# An antibody Fv against a bacterial ABM domain-containing protein

This site on a bacterial ABM domain-containing protein posed a problem of mixed chemistry. Nonpolar side chains from its strands and helices lay among loops and helical surfaces rich in glutamate, lysine and arginine. A binder had to cover the nonpolar surface while compensating for the water it displaced from the charged groups nearby.

Target sequence: MLAIILEFDVIPGKEDAFREAWKETTKYIHTNFGSLGSRLHRDENGRFIAYAQWPDHETYKKEHDWSEEGIKCRERMRATLKSEKVTVLHKLDVDIDLLE

Starting Fv: VH: QVQLVQSGAEVKKPGASVKVSCKASGYTSTKQPVNWVRQAPGQGLEWMGDIYLDNGKTQYDKKFQGRVTMTRDTSISTAYMELSRLRSDDTAVYYCARYARMSAWDPVKFVWGQGTTVTVSS VL: DIQMTQSPSFLSASVGDRVTITCRASQGISWWLAWYQQKPEKAPKRLIYAAHLFDSGVPSRFSGSGSGTEFTLTISSLQPEDFATYYCQQTLSTPWTFGQGTKLEIK

A model of the two together, with the target as the first chain:
């Protein structure tokens, strides 16, 4: 199981729009591309940090065929970001898992 | 990386038809529409319509309805645009364009074919 | 249909200049706007999408801004390879519509 730590650089004042679009995009990815779930956080500096789980590296890096709905929600989310770059801070192979 | 490769240049007489092809190299997935855009010499860009390759659904700009037909052959990853009853003002470069396949967090990629020159002359 | 109007239609500038091209939509399009560069005898190349986001490989001297009905493309320090025609495009709804173009020429 692969865990991914992501940073989103949100435009000031667009945080609520980002939260809504992130939920839609994350649900789409989970339903259509086989991710295992995600959690959105804010760190001590107010940055948006997501934790995402994937079954393996192959499923994570696969290029997918996005539907029109998928492109729209993805572009809606990215329009709230300062740049098109979503930073992957860490890629982690889960070693010992004591979460429920 | 996907590339869109279009058929070669065509010279037609007024009243004829032309059929331009657009082949996607590198994959067979069909969920995104193929868009068709033309550009007359010295002019701007004009969207003509699109076709969804998975179900064959089309949308045409009103200007071209009745003269344009868009089709596909998913077995060879190819879209077609046919324009009938050609006039001299249909002389243009015809482009296909579409979104590429993308991973969950890769940048958005939108890809254009190289263009097909269609010349309509008496 | 949504009409897109660019200004200016023609722009003469020198290498190193800062240039700004504007695009106005006939109705609100939120941020559903792209900017394209086209060189003679070449296909259009998308530079900017969602009004401000860079396409792959686009130099940082380009920037896009605006929302609603008013949008700008700025080149902060013009380079020889930037002399081209620029188009805005709305992507909110079909038919997709383009501005008439801005031809940027060397002074």

All structures and outcomes here were computed, and no affinity was measured. HC and LC mark the binder's heavy and light chains, and residues without either label belong to the target. Numbering runs sequentially along each chain rather than following an antibody scheme.

In the starting model, CDR-H3 ran along the target loop from Glu63 to Trp66 and placed HC Trp105 against Leu6, Phe8, Ile29, Met77 and Val86. CDR-H1 met the target around Asp65 and Ser67, while the light chain covered the helix around Glu75 and the loop after it. This design served as the first lead.

## CDR-L2 and the contacts around His64

Round 1 combined HC K31H with LC H52E, and predicted binding was greatly reduced. HC Lys31 had rested against Asp65 and Ser67, with a backbone hydrogen bond to Asp65. LC His52 had touched Ile11 and Ala79 and bonded to the backbone of Leu81. The variant could not be placed reliably on the target. Removing a positive charge beside Asp65 and adding a carboxylate near nonpolar residues were both plausible costs, but their effects could not be separated.

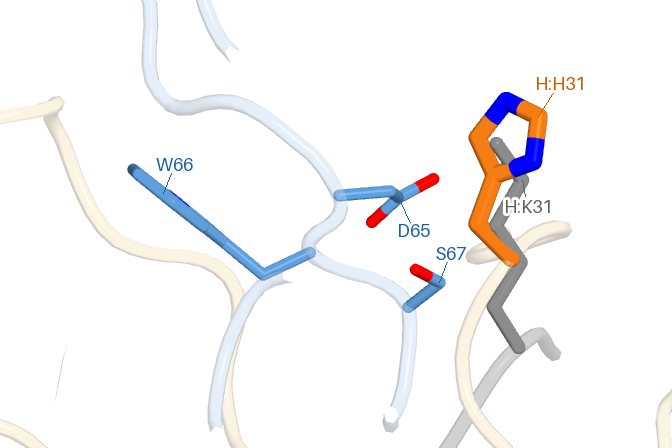
HC K31H near Asp65, Trp66 and Ser67, with the old side chain in gray, the new one in orange and target residues in blue. These views use one predicted model apiece and draw its polar contacts as dashes; the text counts only contacts that most of the models share.

In round 2, LC L53E alone was predicted to impair binding. The CDR-L2 leucine had lain against Arg78, Ser83 and Glu84. No dependable pose emerged for the glutamate, but lost nonpolar contact and repulsion from Glu84 may have outweighed any attraction to Arg78.

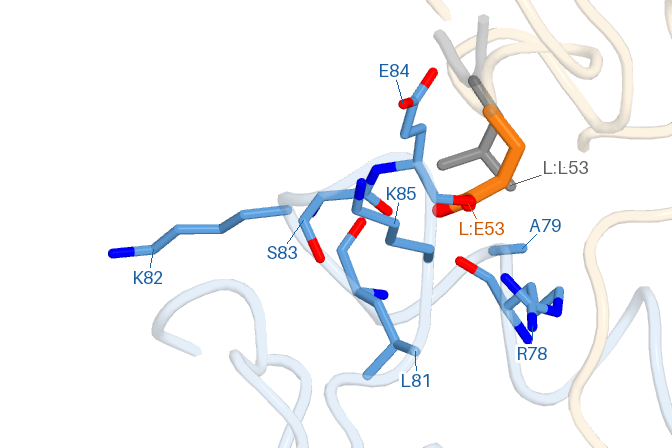
LC L53E beside Arg78, Ser83 and Glu84.

Round 3 tested HC M102Q in CDR-H3, and the variant was predicted to bind far more weakly. The methionine side chain had packed against Trp66 and Arg74, while its backbone bonded to His64 and Trp66. The new binding geometry was uncertain. Glutamine has a similar reach, so it may have carried a polar amide into a space that offered no suitable partner.

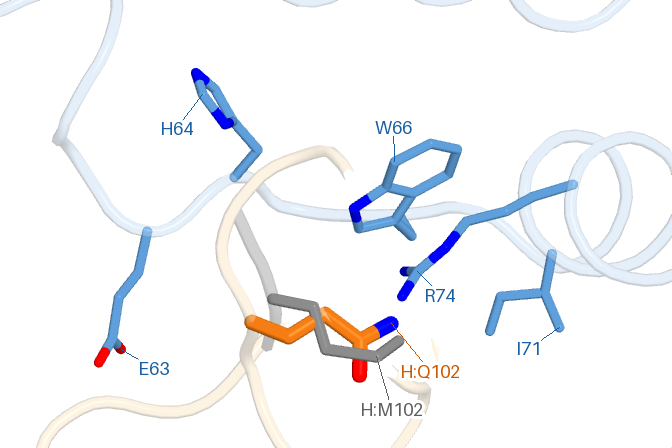
HC M102Q among His64, Trp66 and Arg74.

HC D106S and LC L53Y, paired in round 4, were predicted to be very harmful. HC Asp106 had made a backbone hydrogen bond to Arg74 while sitting near the like charge of Glu63. Serine would have removed that repulsion, whereas tyrosine put a bulky ring where leucine had met Arg78 and Glu84. With no trustworthy model of the complex, neither change could be singled out.

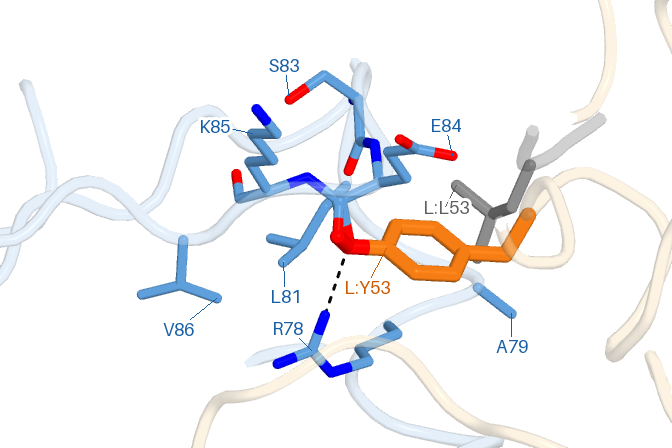
LC L53Y with Arg78, Ser83 and Glu84.

Round 5 introduced HC M102T and left predicted binding essentially unchanged. Threonine kept the backbone bonds to His64 and Trp66 and replaced methionine's packing with hydrogen bonds to Trp66 and Arg74. Elsewhere, HC Tyr99 lost its bond to Glu75, and HC Asp106 was no longer close to Glu63. A short polar residue that found partners thus appeared tolerable here. The starting design remained the current lead.

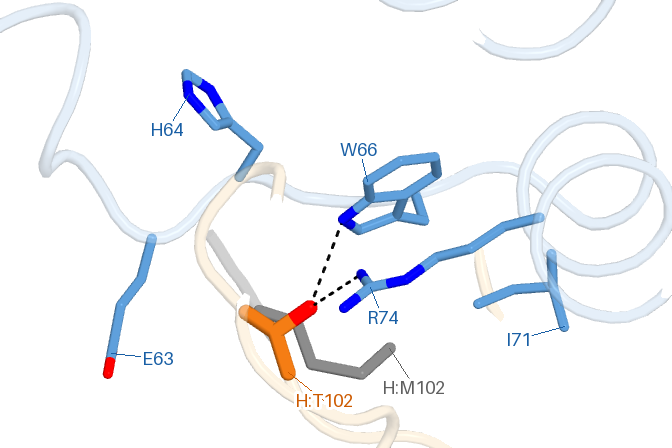
HC M102T next to His64, Trp66 and Arg74.

## The CDR-H3 tip and its neighbours

Round 6 brought together HC M102A and HC A104V, which were predicted to boost binding greatly. HC Ala102 gave up the packing on Trp66 and Arg74 but preserved the backbone bonds. HC Val104 met Ile29 and Trp54, as alanine had, with more nonpolar surface to offer. HC Arg101 gained a salt bridge to Asp65, though it also approached the like charge of Lys62. HC Ser103 gained a bond to the Lys61 backbone and lost its backbone bond to Arg74. The bonds from HC Lys31 to Asp65 and HC Tyr99 to Glu75 also disappeared.

Fuller packing at the tip and a resettled loop may explain the gain, which could be credited only to the pair. Both changes were carried forward as the current lead.

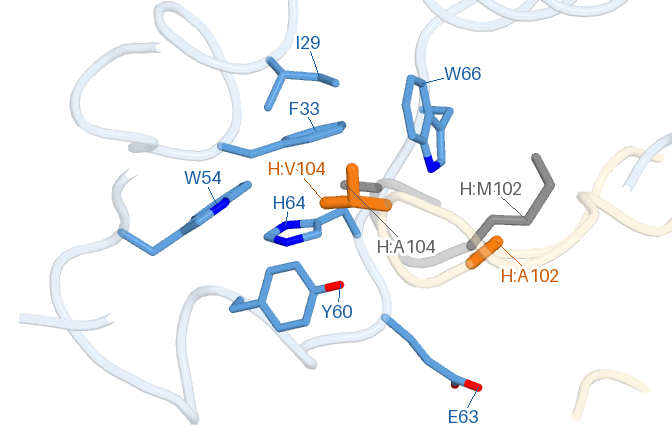
HC M102A and HC A104V with Ile29, Trp54, His64 and Trp66.

With HC Y52L and HC S103N in round 7, predicted binding was reduced. HC Tyr52 in CDR-H2 had hydrogen-bonded to Glu68, and leucine found no lasting contact. The asparagine only grazed the target, where serine had bonded to the backbones of Lys61 and Lys62. The Asp65 salt bridge was lost too, as was HC Trp105's packing on Ile29 and Met77, suggesting a disturbance that spread along CDR-H3.

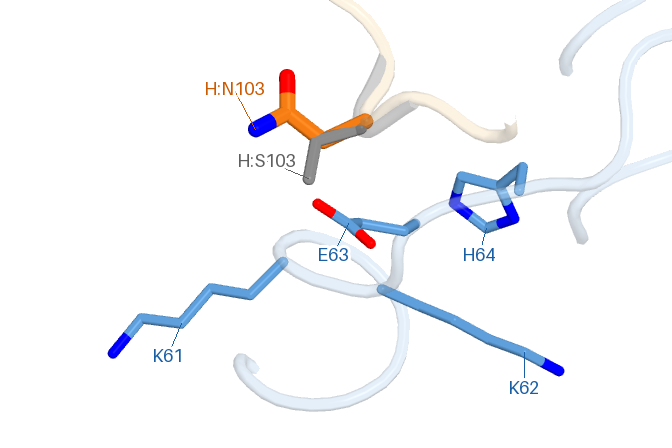
HC S103N beside the target loop from Lys61 to His64.

The change in round 8, HC Y99Q, was predicted to diminish binding. Glutamine still touched Ile71, as tyrosine had, but HC Arg101 lost its salt bridge to Asp65. The aromatic ring may therefore have helped hold the loop in shape, beyond making a contact of its own.

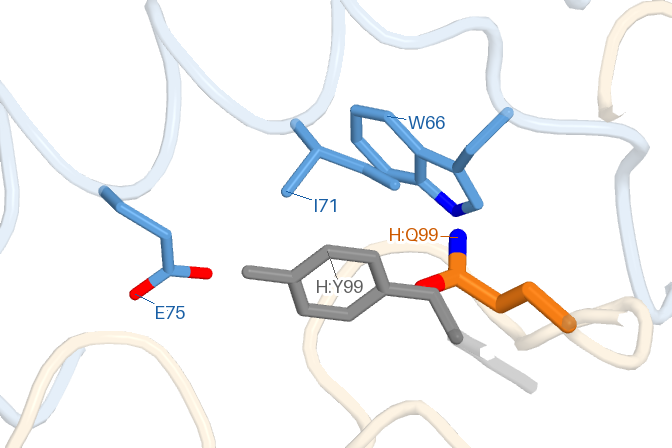
HC Y99Q near Trp66, Ile71 and Glu75.

Round 9 made the change HC R101G, which was predicted to be harmful. Arginine had stretched along Glu63, His64 and Asp65, bonding to the Glu63 backbone and pairing with the Asp65 carboxylate. Glycine kept only faint contact, and HC Ser103 lost its bonds to Lys61 and Lys62. A long cationic side chain apparently suited this acidic stretch despite the nearby Lys62.

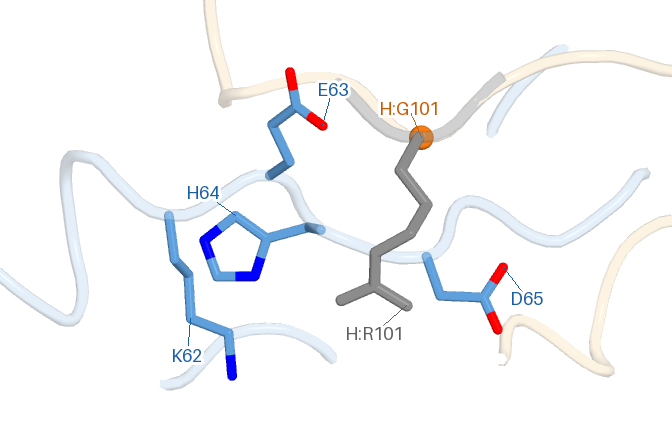
HC R101G alongside Lys62, Glu63, His64 and Asp65.

## Along the Arg74 helix and its flanking loops

In round 10, LC L53W with LC F54W was predicted to impair binding severely. LC Trp53 retained leucine's partners and added Leu81 and Lys82, while LC position 54 only brushed Glu84 with either side chain. Although HC Val108 gained contact with Trp66, the heavy chain lost its hydrogen bonds to Glu68 and Lys62, and HC Trp105 left Ile29. Extra bulk in CDR-L2 may have shifted the whole Fv, adding local contact at a cost elsewhere.

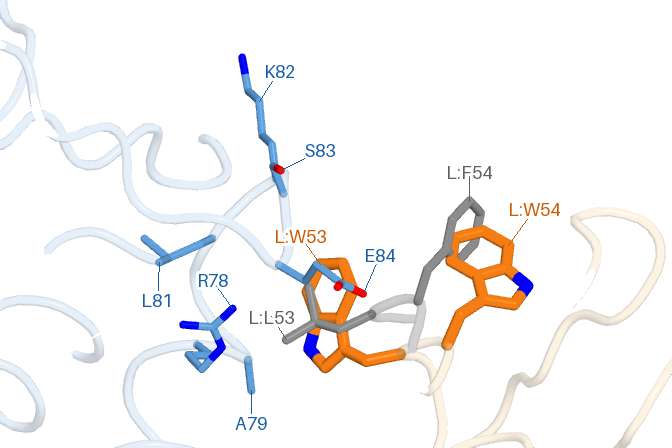
LC L53W and LC F54W with Arg78 and the loop from Leu81 to Glu84.

Round 11 tested HC V108I, and predicted binding was improved. Valine had packed against Ile71 and Arg74, and isoleucine kept those contacts while also reaching Trp66. The extra carbon probably filled a small gap without giving up valine's branched shape. This change joined the current lead.

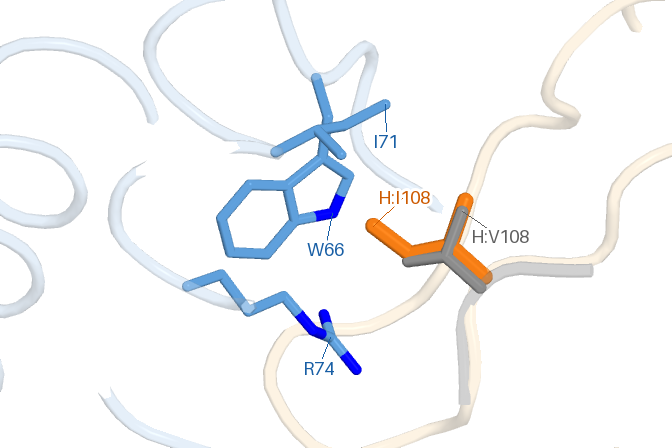
HC V108I among Trp66, Ile71 and Arg74.

The round 12 variant, carrying HC S103P and LC W31F, was predicted to bind more tightly. Proline exchanged serine's hydrogen bonds to the Lys61 and Lys62 backbones for packing on Lys61 and Glu63, and its ring may have steadied the turn. In CDR-L1, phenylalanine covered Glu75, Arg76 and Ala79 just as tryptophan had. Neither change was tested alone, and both passed into the current lead.

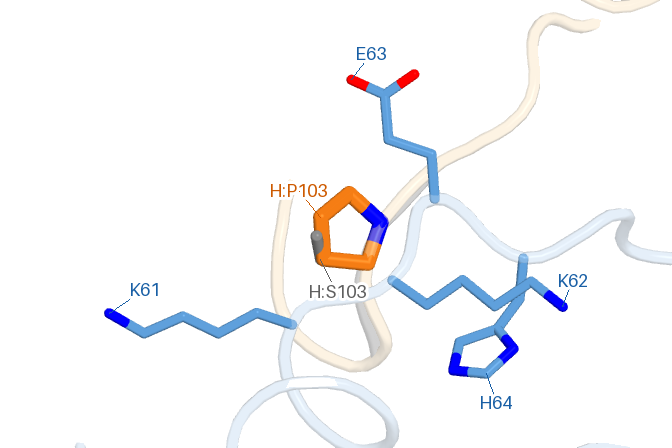
HC S103P beside Lys61, Lys62 and Glu63.

HC A102G, in round 13, was predicted to diminish binding. The backbone bonds to His64 and Trp66 survived, but HC Pro103 lost contact with Glu63. Glycine's flexibility may have loosened this segment, so a smaller residue was not automatically a better one.

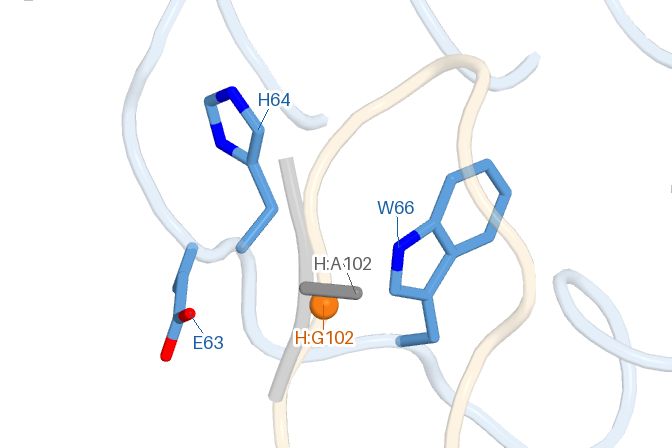
HC A102G near Glu63, His64 and Trp66.

## CDR-H1, CDR-L2 and the CDR-H3 backbone

Round 14 paired HC S29K with LC L53H, and predicted binding was sharply reduced. HC Ser29 had hydrogen-bonded to Asp65, which lysine scarcely reached despite its complementary charge. LC His53 stayed against Arg78 and Glu84, left Ser83 and bonded to Glu75. New bonds also linked LC Tyr49 to Arg78 and LC His52 to Glu84. However, HC Arg101 lost its salt bridge, and HC Trp105 lost its Phe8 contact and its backbone bond to Arg78. The light chain's polar gains seemingly could not repay those CDR-H3 losses.

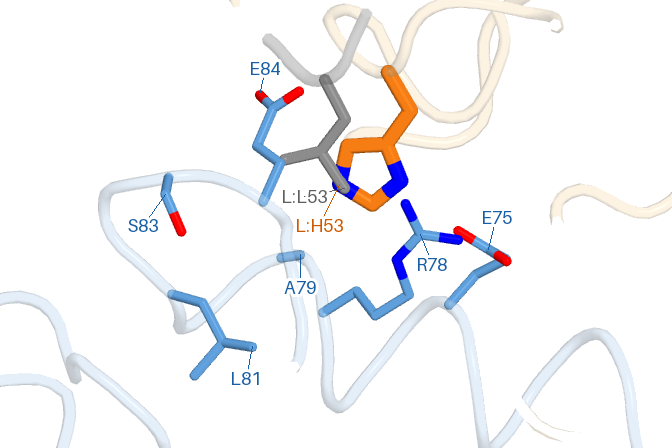
LC L53H with Glu75, Arg78, Ser83 and Glu84.

In round 15, HC Q32M and LC F54K were together predicted to be harmless, with no clear gain. Methionine traded glutamine's hydrogen bonds to the Trp66 and Ser67 backbones for packing on Ser67 and Glu68, and it kept Ile71. LC Lys54 lost the backbone bond that phenylalanine had made to Glu84. Elsewhere, HC Tyr27 reached Glu63, and HC Pro107 and LC Tyr49 engaged Glu84, while HC Ile108 left Ile71 and LC Leu53 left Glu84. These exchanges appeared to cancel, and the current lead was kept.

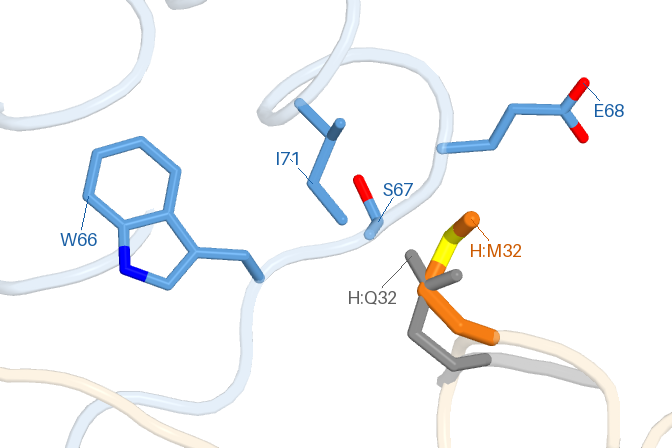
HC Q32M beside Trp66, Ser67, Glu68 and Ile71.

Round 16 combined HC A102P and HC D106M, giving a variant predicted to bind much more weakly. Proline kept the backbone bond to His64 and packed on Trp66, but lost alanine's hydrogen bond to that residue. HC Met106 retained aspartate's backbone bond to Arg74. HC Val104 gained contact with His64, and the Asp65 salt bridge disappeared. Consecutive prolines may have strained the loop, although the contacts did not fully explain so large a loss.

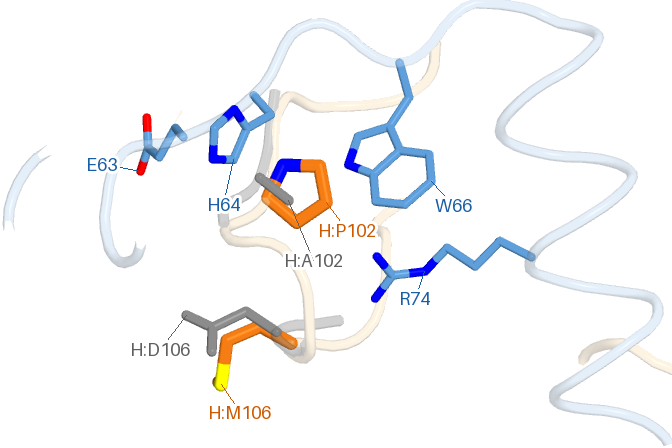
HC A102P and HC D106M with Glu63, His64, Trp66 and Arg74.

## The whole interface

The best design overall was the lead from round 12, which carried HC M102A, S103P, A104V and V108I together with LC W31F. It was predicted to bind far more tightly than the start.

Final Fv: VH: QVQLVQSGAEVKKPGASVKVSCKASGYTSTKQPVNWVRQAPGQGLEWMGDIYLDNGKTQYDKKFQGRVTMTRDTSISTAYMELSRLRSDDTAVYYCARYARAPVWDPIKFVWGQGTTVTVSS VL: DIQMTQSPSFLSASVGDRVTITCRASQGISFWLAWYQQKPEKAPKRLIYAAHLFDSGVPSRFSGSGSGTEFTLTISSLQPEDFATYYCQQTLSTPWTFGQGTKLEIK

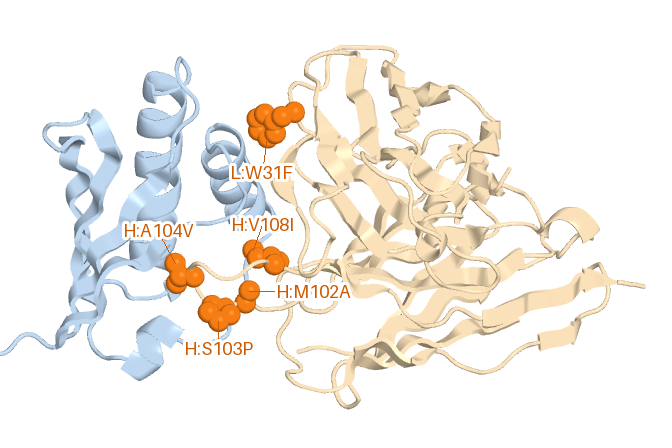
The whole final complex, with the target in pale blue, the binder in pale orange and side chains that differ from the start as orange spheres.

The predictions favored an interface centred on CDR-H3. Its nonpolar tip set HC Val104 against Ile29 and Trp54, and HC Trp105, which was never varied, against Leu6, Phe8, Ile29, Tyr60, Met77 and Val86. Branched HC Ile108 covered Trp66, Ile71 and Arg74. The preferred loop also had an aromatic residue at HC 99, arginine at HC 101 to pair with Asp65, and alanine followed by proline at HC 102 and 103, preserving the backbone bonds to His64 and Trp66.

Around that centre, the favored design kept hydrogen bonds from CDR-H1 to Asp65 and from HC Tyr52 to Glu68, aromatic rings at LC 31 and 32 over the helix, and a medium-sized nonpolar leucine at LC 53. The predictions argued against glycine at HC 101 or 102, glutamine at HC 99 or 102, and glutamate at LC 53. Rings at LC 53 and proline at HC 102 also fared poorly, though only paired changes tested them. Added contacts at the edge were not favored when they came with a loss of HC Trp105's packing.